# Design review: an antibody Fv against a PqqD family protein

The target is a PqqD family protein from an Acidobacteriota bacterium, and the sequence used may be only one domain of it. The family is best known from the biosynthesis of the cofactor pyrroloquinoline quinone, where PqqD binds the precursor peptide PqqA. The binder is an antibody Fv, a paired VH and VL.

Target sequence: MMNVLPPDVRVSPDVVFRDLEGEAVILDLASGTYFGLNAVATRVWRLLDEGRSFAFIVDAVTEEFDGVRADVERDVAALLGDLQARRLIVPAAGDASPAR

Starting design: VH: EVQLVESGAEVKKPGASVKVSCKASGYTLLLFVRHWVRQAPGQRLEWMGWILAIFDLIKYSQKFQDRVTITRDTSASTAYMELSSLRSEDTAIYYCARPASTRSGGIMEFGPGGNIYWGQGTLVTVSS VL: QSALTQPASVSGSPGQSITISCTGTSSDIGKYSYVSWFQQHPGKAPKLMLYDVSKRDSGVSSRFSGSKSGNTASLTISGLQAEDEADYYCSSSEGLTGVVFGGGTKLTVL

Co-folded model of the target and the binder:
């Protein structure tokens, strides 16, 4: 199994979210389940909502949280997997507006 | 171990209204669904409604929807339940409650599911 | 709009096991329903014992276990003790719906 970068993803159109003191709270309208994100996860979420790429997100989080890029990359990838498992993010559509 | 502290016991006459408060620490009012449930003497628990304040969502029981109003005061970390047009059968202990949450890494999951932690209860007595 | 069905009472001797059932329609207890169990001693608020069918709340003895099959949830208490004598309520909810409670079961320890 090769290391593969996560595909381009976006925030699910079926969720809404609010900010609470720098931490996002996300409601899945379909299931009624809702989630809170810590500060780092909130920053990743906001960048996803802006349509930013995985590489951009890793760079931004690394700089803003004084991280080690390799560790941040691994942690962001794991977070994206967790969000996708909960259907909070979905693959970006191929023909639509690709991430920048 | 969230502490939910309710207001004190009240005595009301038929036709009046009562407003029960439920205070929690910090910003937990916004994050956690707040349920209202009552129990008349010797009777089963009856769900009255819930509020999820951060999304401004409220759900009322069909039985109570014409007489109950759930509100909040975010600055006081307090939710309120007001029951109007009181009758003697509204004599009960009124509880507020909230669900549990689980944390997985950077994500905390809050369910509307049936995990409920309770306040101490507020006795409302309706007598003529 | 309905209540979940529980037996009105159950009894057992110290050291025995007992099971309390909680039955609903498919709309009240379905595949994705969150079922909880509460213990209530006289004059006290209900206390959460189990949530999400079988998960014990913090500090709850492993003598308490839960399951769900079809539209019926069950609470089993093994090794009965005198302090287990109380009323027990189940509840069910799903998504953004309301909560449905059972009518309660009085457990007597003889």
């Amino acid at each position: 199994m090769m290391n593969v970068l996560p595909p381009d993803v976006r925030v699910s159109p079926d969720v809404v979210f609010r900010d609470l003191e720098g931490e996002a709270v996300i409601l899945d309208l379909a299931s009624g389940t809702y989630f809170g994100l810590n500060a780092v996860a909130t920053r990743v979420w906001r960048l996803l909502d802006e349509g930013r790429s995985f590489a951009f997100i890793v760079d931004a989080v690394t700089e803003e949280f004084d991280g080690v890029r390799a560790d941040v990359e691994r942690d962001v990838a794991a977070l994206l997997g967790d969000l996708q498992a909960r259907r909070l993010i979905v693959p970006a559509a191929g023909d639509a507006s690709p991430a920048r | 171990e969230v502490q939910l502290v309710e207001s004190g016991a009240e005595v009301k006459k038929p036709g009046a209204s009562v407003k029960v408060s439920c205070k929690a620490s910090g910003y937990t009012l916004l994050l956690f669904v707040r349920h209202w449930v009552r129990q008349a003497p010797g009777q089963r628990l009856e769900w009255m409604g819930w509020i999820l304040a951060i999304f401004d969502l409220i759900k009322y029981s069909q039985k109570f929807q014409d007489r109950v109003t759930i509100t909040r005061d975010t600055s006081a970390s307090t939710a309120y339940m007001e029951l109007s047009s009181l009758r003697s059968e509204d004599t009960a202990i009124y509880y507020c409650a909230r669900p549990a949450s689980t944390r997985s890494g950077g994500i905390m999951e809050f369910g509307p599911g049936g995990n409920i932690y309770w306040g101490q209860g507020t006795l409302v007595t309706v007598s003529s | 709009q309905s209540a979940l069905t529980q037996p009105a009472s159950v009894s057992g001797s110290p050291g025995q096991s007992i099971t309390i059932s909680c039955t609903g329609t498919s709309s009240d207890i379905g595949k994705y329903s969150y079922v909880s169990w509460f213990q209530q001693h006289p004059g006290k608020a209900p206390k959460l014992m189990l949530y999400d069918v079988s998960k014990r709340d913090s500090g709850v003895s492993s003598r308490f276990s839960g399951s769900k099959s079809g539209n019926t949830a069950s609470l089993t208490i093994s090794g009965l003790q005198a302090e287990d004598e109380a009323d027990y309520y189940c509840s069910s909810s799903e998504g953004l719906t309301g909560v449905v409670f059972g009518g309660g079961t009085k457990l007597t320890v003889l």

Binder residues carry the prefix H: or L: for their chain; residues without a prefix belong to the target. Numbering runs sequentially along each chain and is not an antibody numbering scheme.

The site is mostly β-strand. One part, V16 to L27, offers a greasy surface of V16, F17, L20, V25, I26 and L27, with R18 among them. The strand from G32 to L37 runs through the middle, and N38 follows it. Beyond lies a helical face with L79, D82, L83 and R86.

In the starting model, the heavy chain did nearly all the work. CDR-H1 and CDR-H2 covered the first part, with H:F55 at its centre. CDR-H3 ran along the central strand, its backbone hydrogen-bonded to the backbones of N38, G36 and Y34 through H:G106, H:M108 and H:F110, while H:I107 reached the helical face. The light chain added only L:L96, against G32.

All structures and binding outcomes here were computed, not measured, and they may be wrong.

## Round 1: H:G106N/E109I

Both substitutions fell in CDR-H3, and together they were predicted to be neutral, so the running best did not change. H:G106 had met N38 only through its backbone. Asparagine kept that bond and added a side-chain hydrogen bond to the same residue. H:E109 had lain against F35; isoleucine did too, and also touched R86, while H:I107 lost its own contact with R86. The gains and the loss may have roughly cancelled.

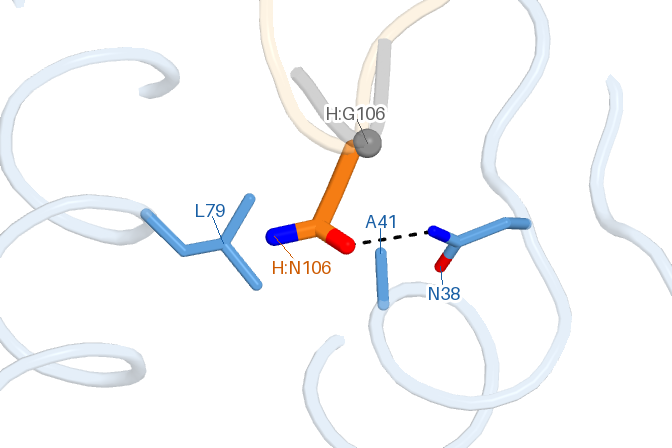
H:G106N beside target residues N38, A41 and L79, with the old side chain in gray, the new one in orange and the target in blue. In every panel, a dashed line is a polar contact in that particular model; the text counts only contacts that most of the models share.

## Round 2: H:F55Y/F110M

This pair joined a CDR-H2 substitution to one in CDR-H3, and predicted affinity fell sharply. The running best stayed in place. H:F55 had been buried among V16, F17, R18, V25, I26 and L27. Tyrosine kept most of that contact and hydrogen-bonded to the target backbone there, but no longer touched I26. H:F110M kept its backbone bond to Y34 and its contacts with Y34 and F35. A likely reason is that tyrosine's polar hydroxyl sat poorly in a greasy patch, though the round cannot separate the two changes.

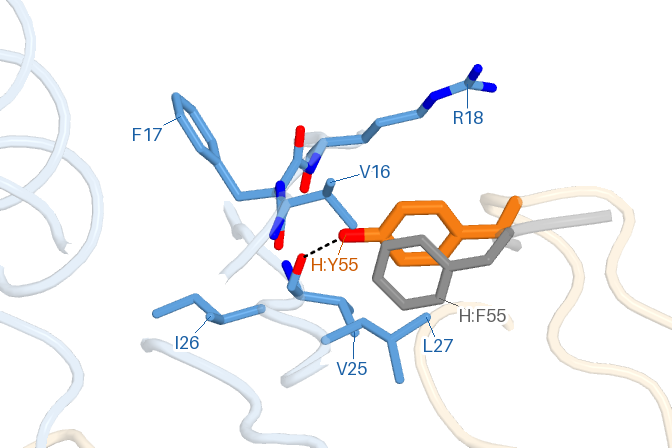
H:F55Y against target residues V16, F17, R18, V25, I26 and L27.

## Round 3: H:F55L/L57F

Two CDR-H2 positions changed here, and the pair was predicted to be neutral; the running best was kept. Leucine at 55 still covered V16, F17, R18 and L27 but gave up V25 and I26. At 57, where leucine had made only marginal contact with L27, phenylalanine rested firmly on it. Nearby, H:L52 picked up V25, while H:V33 lost its backbone hydrogen bond to Y34. Since both new side chains were nonpolar, the patch probably remained well covered, with some of the contact shifted from 55 to its neighbours.

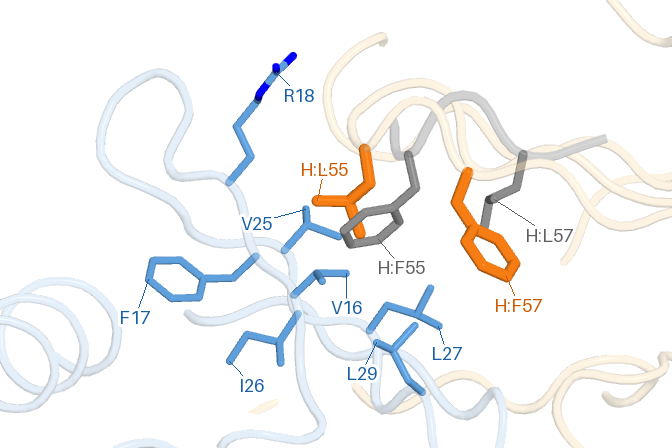
H:F55L and H:L57F with target residues V16, F17, R18, V25, I26, L27 and L29.

## Round 4: H:I107V/F110M

With both of these CDR-H3 substitutions in place, the design was predicted to bind more weakly, and it was not carried forward. H:I107 had filled the space between F35, L37 and the helical residues L79, D82, L83 and R86. Valine, one carbon shorter, kept F35, L37 and R86 but lost L79, D82 and L83. H:F110M again held its contacts with Y34 and F35. The shorter side chain's lost reach is a plausible cause, although H:F110M may have contributed.

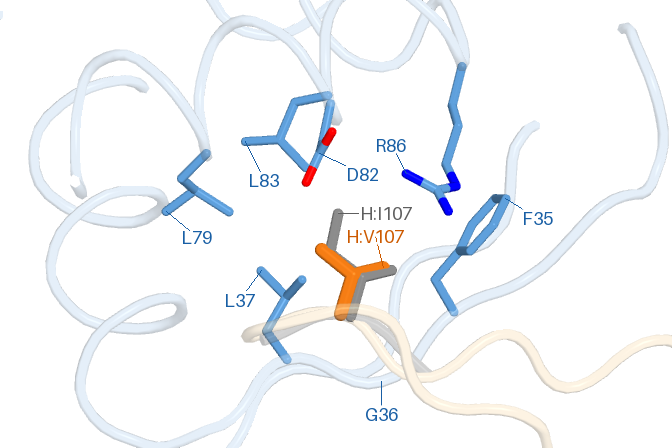
H:I107V facing target residues F35, G36, L37, L79, D82, L83 and R86.

## Round 5: H:F32Y/F110M

Predicted affinity fell when these two were combined, one in CDR-H1 and one in CDR-H3, so the running best held. H:F32 sat at the margin of the interface, just grazing Y34, and tyrosine did the same. At 110, methionine kept the backbone hydrogen bond to Y34 and the contacts with Y34 and F35. The listed contacts therefore do not explain the drop. One possibility is that methionine, which is not aromatic, was a poorer partner for those two aromatic residues.

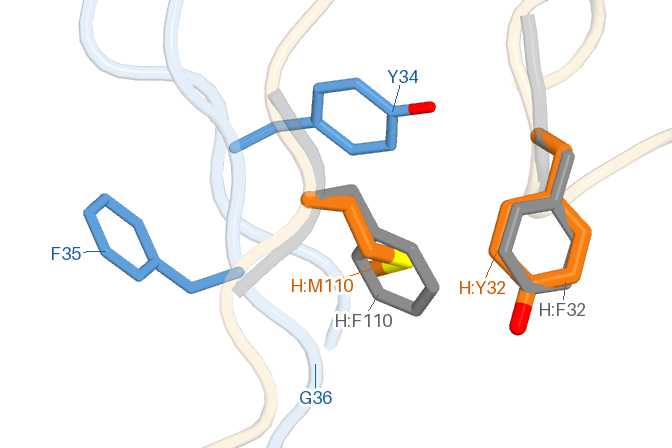
H:F110M and H:F32Y near target residues Y34, F35 and G36.

## Round 6: H:Y27W/F55H

A CDR-H1 substitution and a CDR-H2 substitution were paired here, and the result was predicted to be deleterious. The running best was retained. H:Y27 had leaned on L20; tryptophan touched N38 instead. The larger change was at 55, where histidine held none of the contacts phenylalanine had made. H:D56 gained a salt bridge with R18, but H:L52 lost Y34 and H:I107 lost R86. Histidine is much more polar than phenylalanine, which probably suited it badly to the greasy patch, but H:Y27W could share the blame.

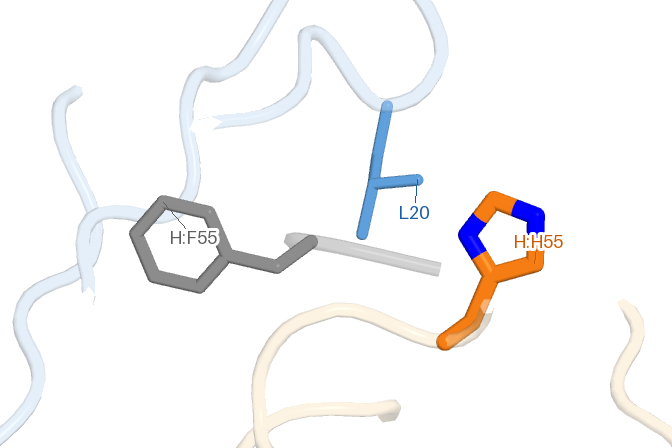
H:F55H near target residue L20, with the old binder laid onto the new pose.

## Round 7: H:I54V/E109V

This combination of a CDR-H2 and a CDR-H3 substitution was predicted to bind more weakly, leaving the running best as it was. Valine at 54 kept isoleucine's contacts with R18 and V25, and even added L20 and a backbone hydrogen bond to R18. Valine at 109 stayed against F35, as glutamate had. Elsewhere, H:Y27 lost L20 and H:I107 lost R86. Those losses may have mattered, but the contacts give no clear account of the result.

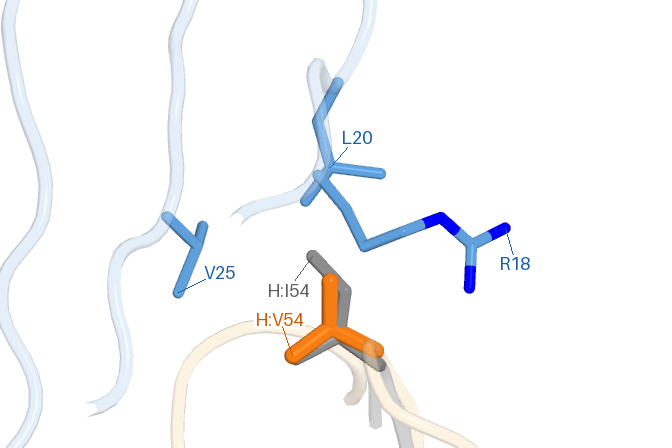
H:I54V beside target residues R18, L20 and V25.

## Round 8: H:L31M/L52I

Neither a gain nor a loss was predicted for this pair, in CDR-H1 and CDR-H2, and the running best carried on unchanged. That is surprising from the contacts. H:L31 had touched L20 and hydrogen-bonded through its backbone to Y34; methionine kept neither. H:L52 had rested on Y34, whereas isoleucine moved to L27. H:P99 gained Y34, while H:Y27 and H:I107 lost L20 and R86. Both replacements were nonpolar, which may have softened the cost of the rearrangement.

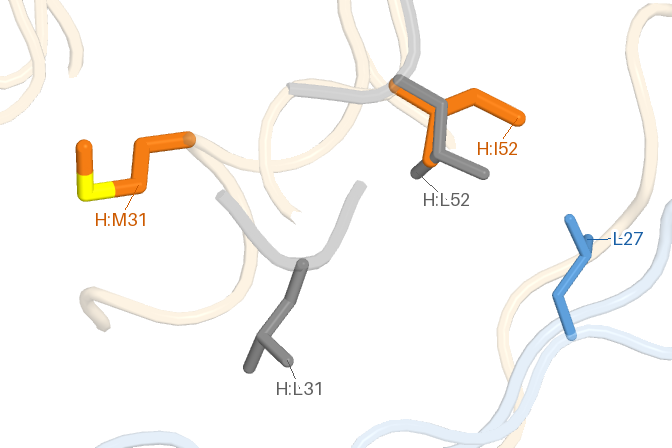
H:L31M and H:L52I near target residue L27, with the old binder laid onto the new pose.

## Round 9: H:F55S/P112R

Serine in CDR-H2 and arginine in CDR-H3 together were expected to hurt badly, and the running best stayed. Serine is small and polar, and it held none of the contacts H:F55 had made with V16, F17, R18, V25, I26 and L27. At 112, proline had made no lasting contact, while arginine formed a hydrogen bond to T33. That new bond evidently did not compensate. Leaving the greasy patch uncovered is the likeliest reason, though the arginine was not tested separately.

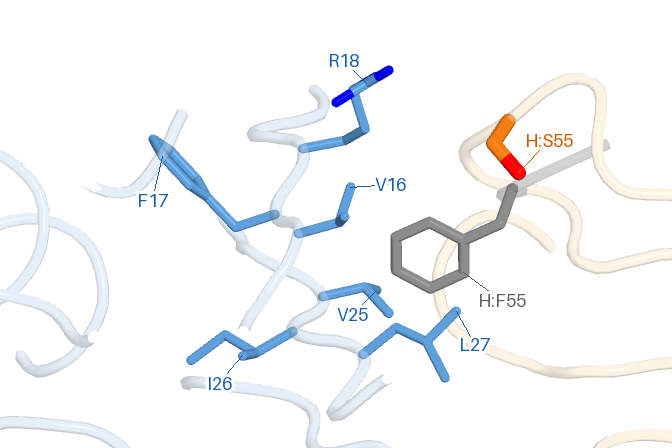
H:F55S against target residues V16, F17, R18, V25, I26 and L27.

## Round 10: H:F55W/E109I

Predicted affinity dropped steeply with this CDR-H2 and CDR-H3 pair, so it was set aside. Tryptophan at 55 kept R18, V25, I26 and L27 but lost V16 and F17. Isoleucine at 109 touched F35 and R86, as it had in round 1, where its pairing with H:G106N was neutral. That makes tryptophan the stronger suspect, without proving it. Tryptophan is bulkier than phenylalanine and may have fitted this patch less well.

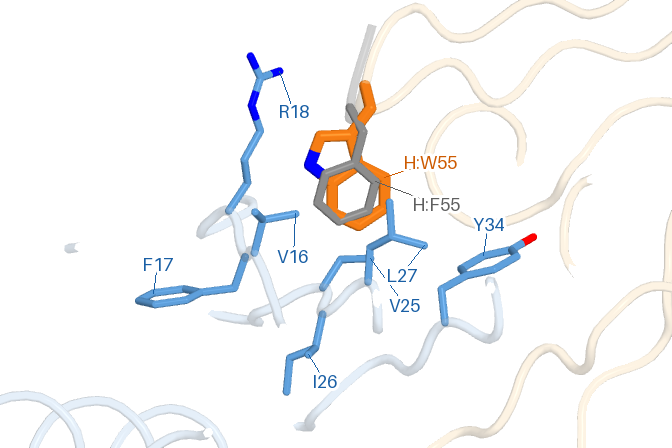
H:F55W with target residues V16, F17, R18, V25, I26, L27 and Y34.

## Round 11: H:S104V/M108R

These two CDR-H3 substitutions were predicted to be beneficial together, and the design carrying both became the running best. H:S104 had only skimmed R86; valine grazed D82 and R86. H:M108 had hydrogen-bonded to G36 through its backbone, and arginine kept that bond while adding side-chain contact with G36. These are small changes, too small to explain the gain with confidence or to show which substitution mattered more.

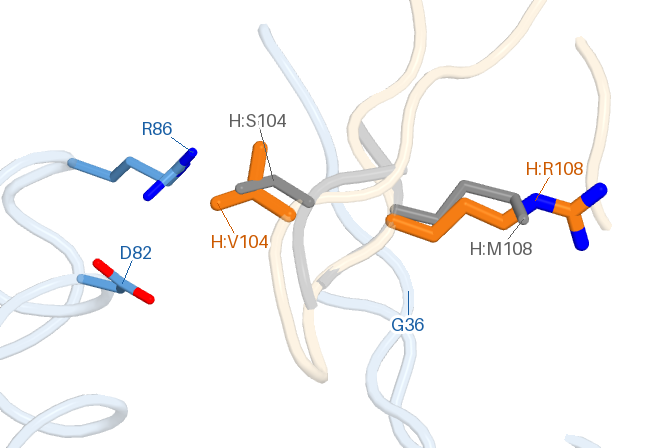
H:M108R and H:S104V near target residues G36, D82 and R86.

## Round 12: H:L31K/E109I

Made on the new running best, this CDR-H1 and CDR-H3 pair was predicted to bind more weakly and was not kept. H:L31 now touched L20 and V25 and hydrogen-bonded to Y34 through its backbone. Lysine kept the two greasy contacts and gained a salt bridge with E23, but lost the bond to Y34. H:E109 now paired with R86 as well as touching F35; isoleucine kept both neighbours but, being uncharged, could not keep the salt bridge. Trading one salt bridge for another while losing a backbone bond may explain the fall.

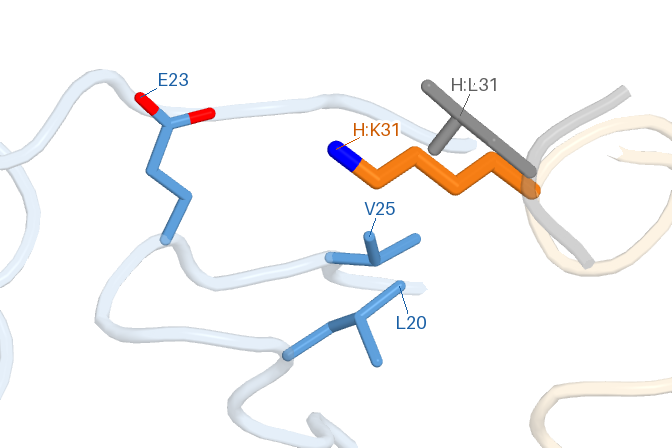
H:L31K beside target residues L20, E23 and V25.

## Round 13: H:G106D/G111V

Two CDR-H3 glycines were replaced, and the design was predicted to bind more tightly, so both substitutions were carried forward. Aspartate at 106 kept the backbone bond to N38 and added a side-chain hydrogen bond and further contact there. Valine at 111 lightly brushed T33, where glycine had made no lasting contact, and neighbouring H:P112 gained Y34. The polar match with N38 probably helped. It cannot be the whole story, since asparagine made the same contacts in round 1 without a net gain, and H:G111V was not isolated.

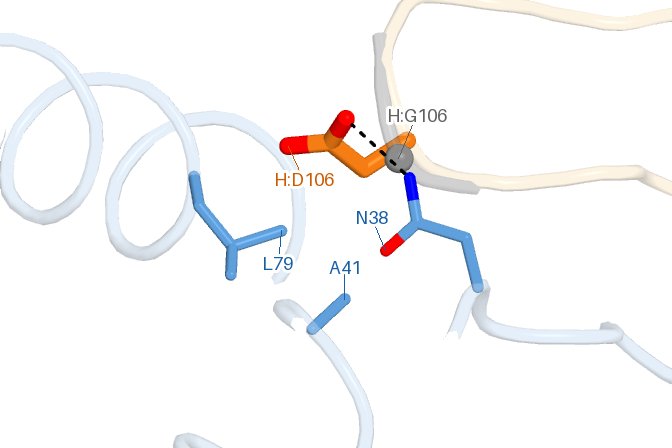
H:G106D facing target residues N38, A41 and L79.

## Round 14: H:L31K/F110S

Lysine returned in CDR-H1, this time with serine in CDR-H3, and predicted affinity fell; the running best stood. The lysine again formed a salt bridge with E23, kept L20 and V25, and lost the backbone bond to Y34. Serine at 110 held its backbone bond to Y34 and still touched that residue, but it is far smaller than phenylalanine and not aromatic. Less coverage of Y34 is a reasonable inference, yet either substitution could be responsible.

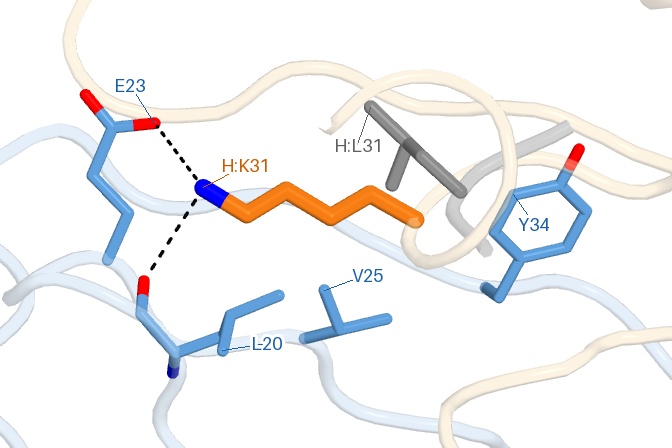
H:L31K with target residues L20, E23, V25 and Y34.

## Round 15: H:V33A/L:S93F

One substitution in CDR-H1 and one in CDR-L3 left predicted affinity about level, and the running best was unchanged. Alanine at H:33 kept the backbone hydrogen bond to Y34 but was too small to keep the side-chain contact. On the light chain, L:S93 had made no lasting contact, whereas phenylalanine lay on G32, and L:Y34 gained T33. H:E109 lost its own contact with T33. The new light-chain contact may have offset the heavy chain's losses.

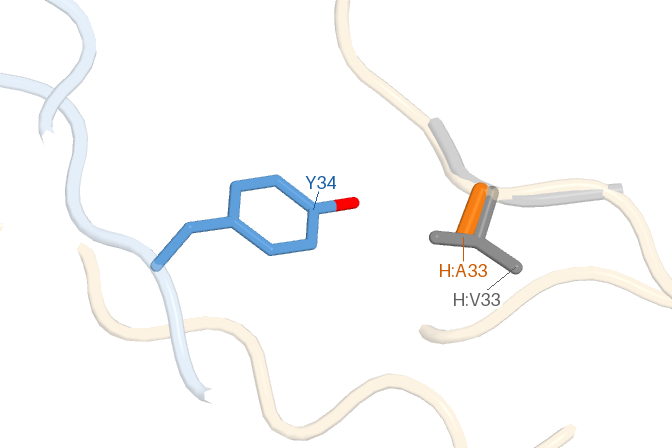
H:V33A near target residue Y34.

## Round 16: H:P99F/R108Y

Both of these CDR-H3 substitutions were adopted together, and the outcome was predicted to be strongly deleterious. The running best remained. Phenylalanine at 99 gained contact with Y34, where proline had none. Tyrosine at 108 kept the backbone bond to G36 and touched that residue as well. The only listed loss was H:P112 leaving G32. The contacts do not account for so large a fall; losing arginine's positive charge is one possible factor, and the bulk added at 99 is another.

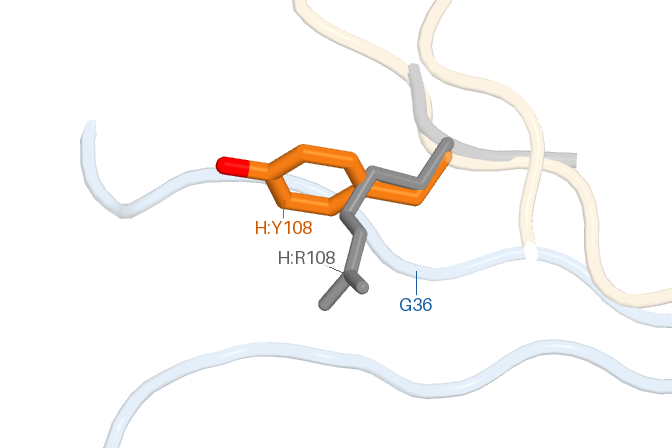
H:R108Y beside target residue G36.

## Round 17: H:L57F/L:L96F

This pairing of CDR-H2 with CDR-L3 was predicted to be neutral, so the running best was not replaced. H:L57F turned a marginal touch on L27 into firm contact with L27 and L29. L:L96 had reached only G32; phenylalanine spread over L27, L29, G32, T33 and Y34. Against that, H:F55 lost I26 and H:P112 lost G32. More contact did not translate into higher predicted affinity, perhaps because part of it came at the expense of neighbours.

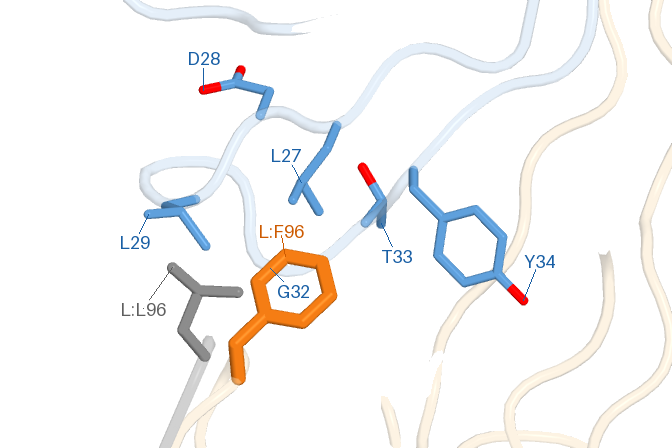
L:L96F among target residues L27, D28, L29, G32, T33 and Y34.

## The final design

The overall best was the design from round 13. It differed from the start by H:S104V, H:M108R, H:G106D and H:G111V, all in CDR-H3, and was predicted to bind more tightly than the start.

Final design: VH: EVQLVESGAEVKKPGASVKVSCKASGYTLLLFVRHWVRQAPGQRLEWMGWILAIFDLIKYSQKFQDRVTITRDTSASTAYMELSSLRSEDTAIYYCARPASTRVGDIREFVPGGNIYWGQGTLVTVSS VL: QSALTQPASVSGSPGQSITISCTGTSSDIGKYSYVSWFQQHPGKAPKLMLYDVSKRDSGVSSRFSGSKSGNTASLTISGLQAEDEADYYCSSSEGLTGVVFGGGTKLTVL

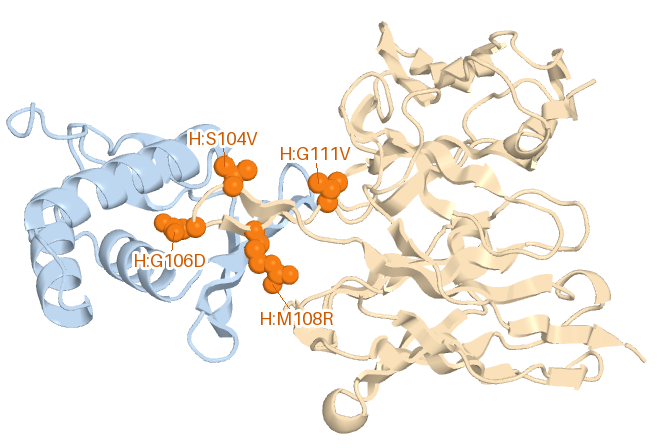
The whole final complex, with the target in pale blue, the binder in pale orange and the side chains that differ from the start as orange spheres.

## What this target wants from a binder

The predictions favor a nonpolar side chain at H:55, over the patch formed by V16, F17, V25, I26 and L27. Phenylalanine was never improved upon. Leucine held level with H:L57F beside it, while every round with tyrosine, histidine, serine or tryptophan there lost ground, each alongside a second change. Polar groups and extra bulk are best avoided.

Along the central strand, CDR-H3 should keep its backbone bonds to N38, G36 and Y34. Those bonds were not enough alone, because several weaker designs kept them. Aspartate at H:106 suited N38 in the round that improved, and arginine at H:108 was part of the other gain. Phenylalanine at H:110, against Y34, looks worth keeping: methionine and serine appeared only in weaker designs, though always with a partner.

Toward the helical face, H:107 favors isoleucine, long enough to reach L79, D82 and L83; valine fell short in its one trial. H:E109 can pair with R86 in the final model. Its nonpolar replacements never helped, but one was neutral before that salt bridge appeared.

In CDR-H1, H:31 favors a nonpolar residue near L20 and V25. Lysine found E23 twice, and both designs weakened. H:33, H:52, H:57 and the light-chain positions L:93 and L:96 tolerated nonpolar changes without gain, so added contact there is a poor guide to improvement. Most substitutions were tested in pairs, so trying them singly would be the clearest way to firm up these lessons.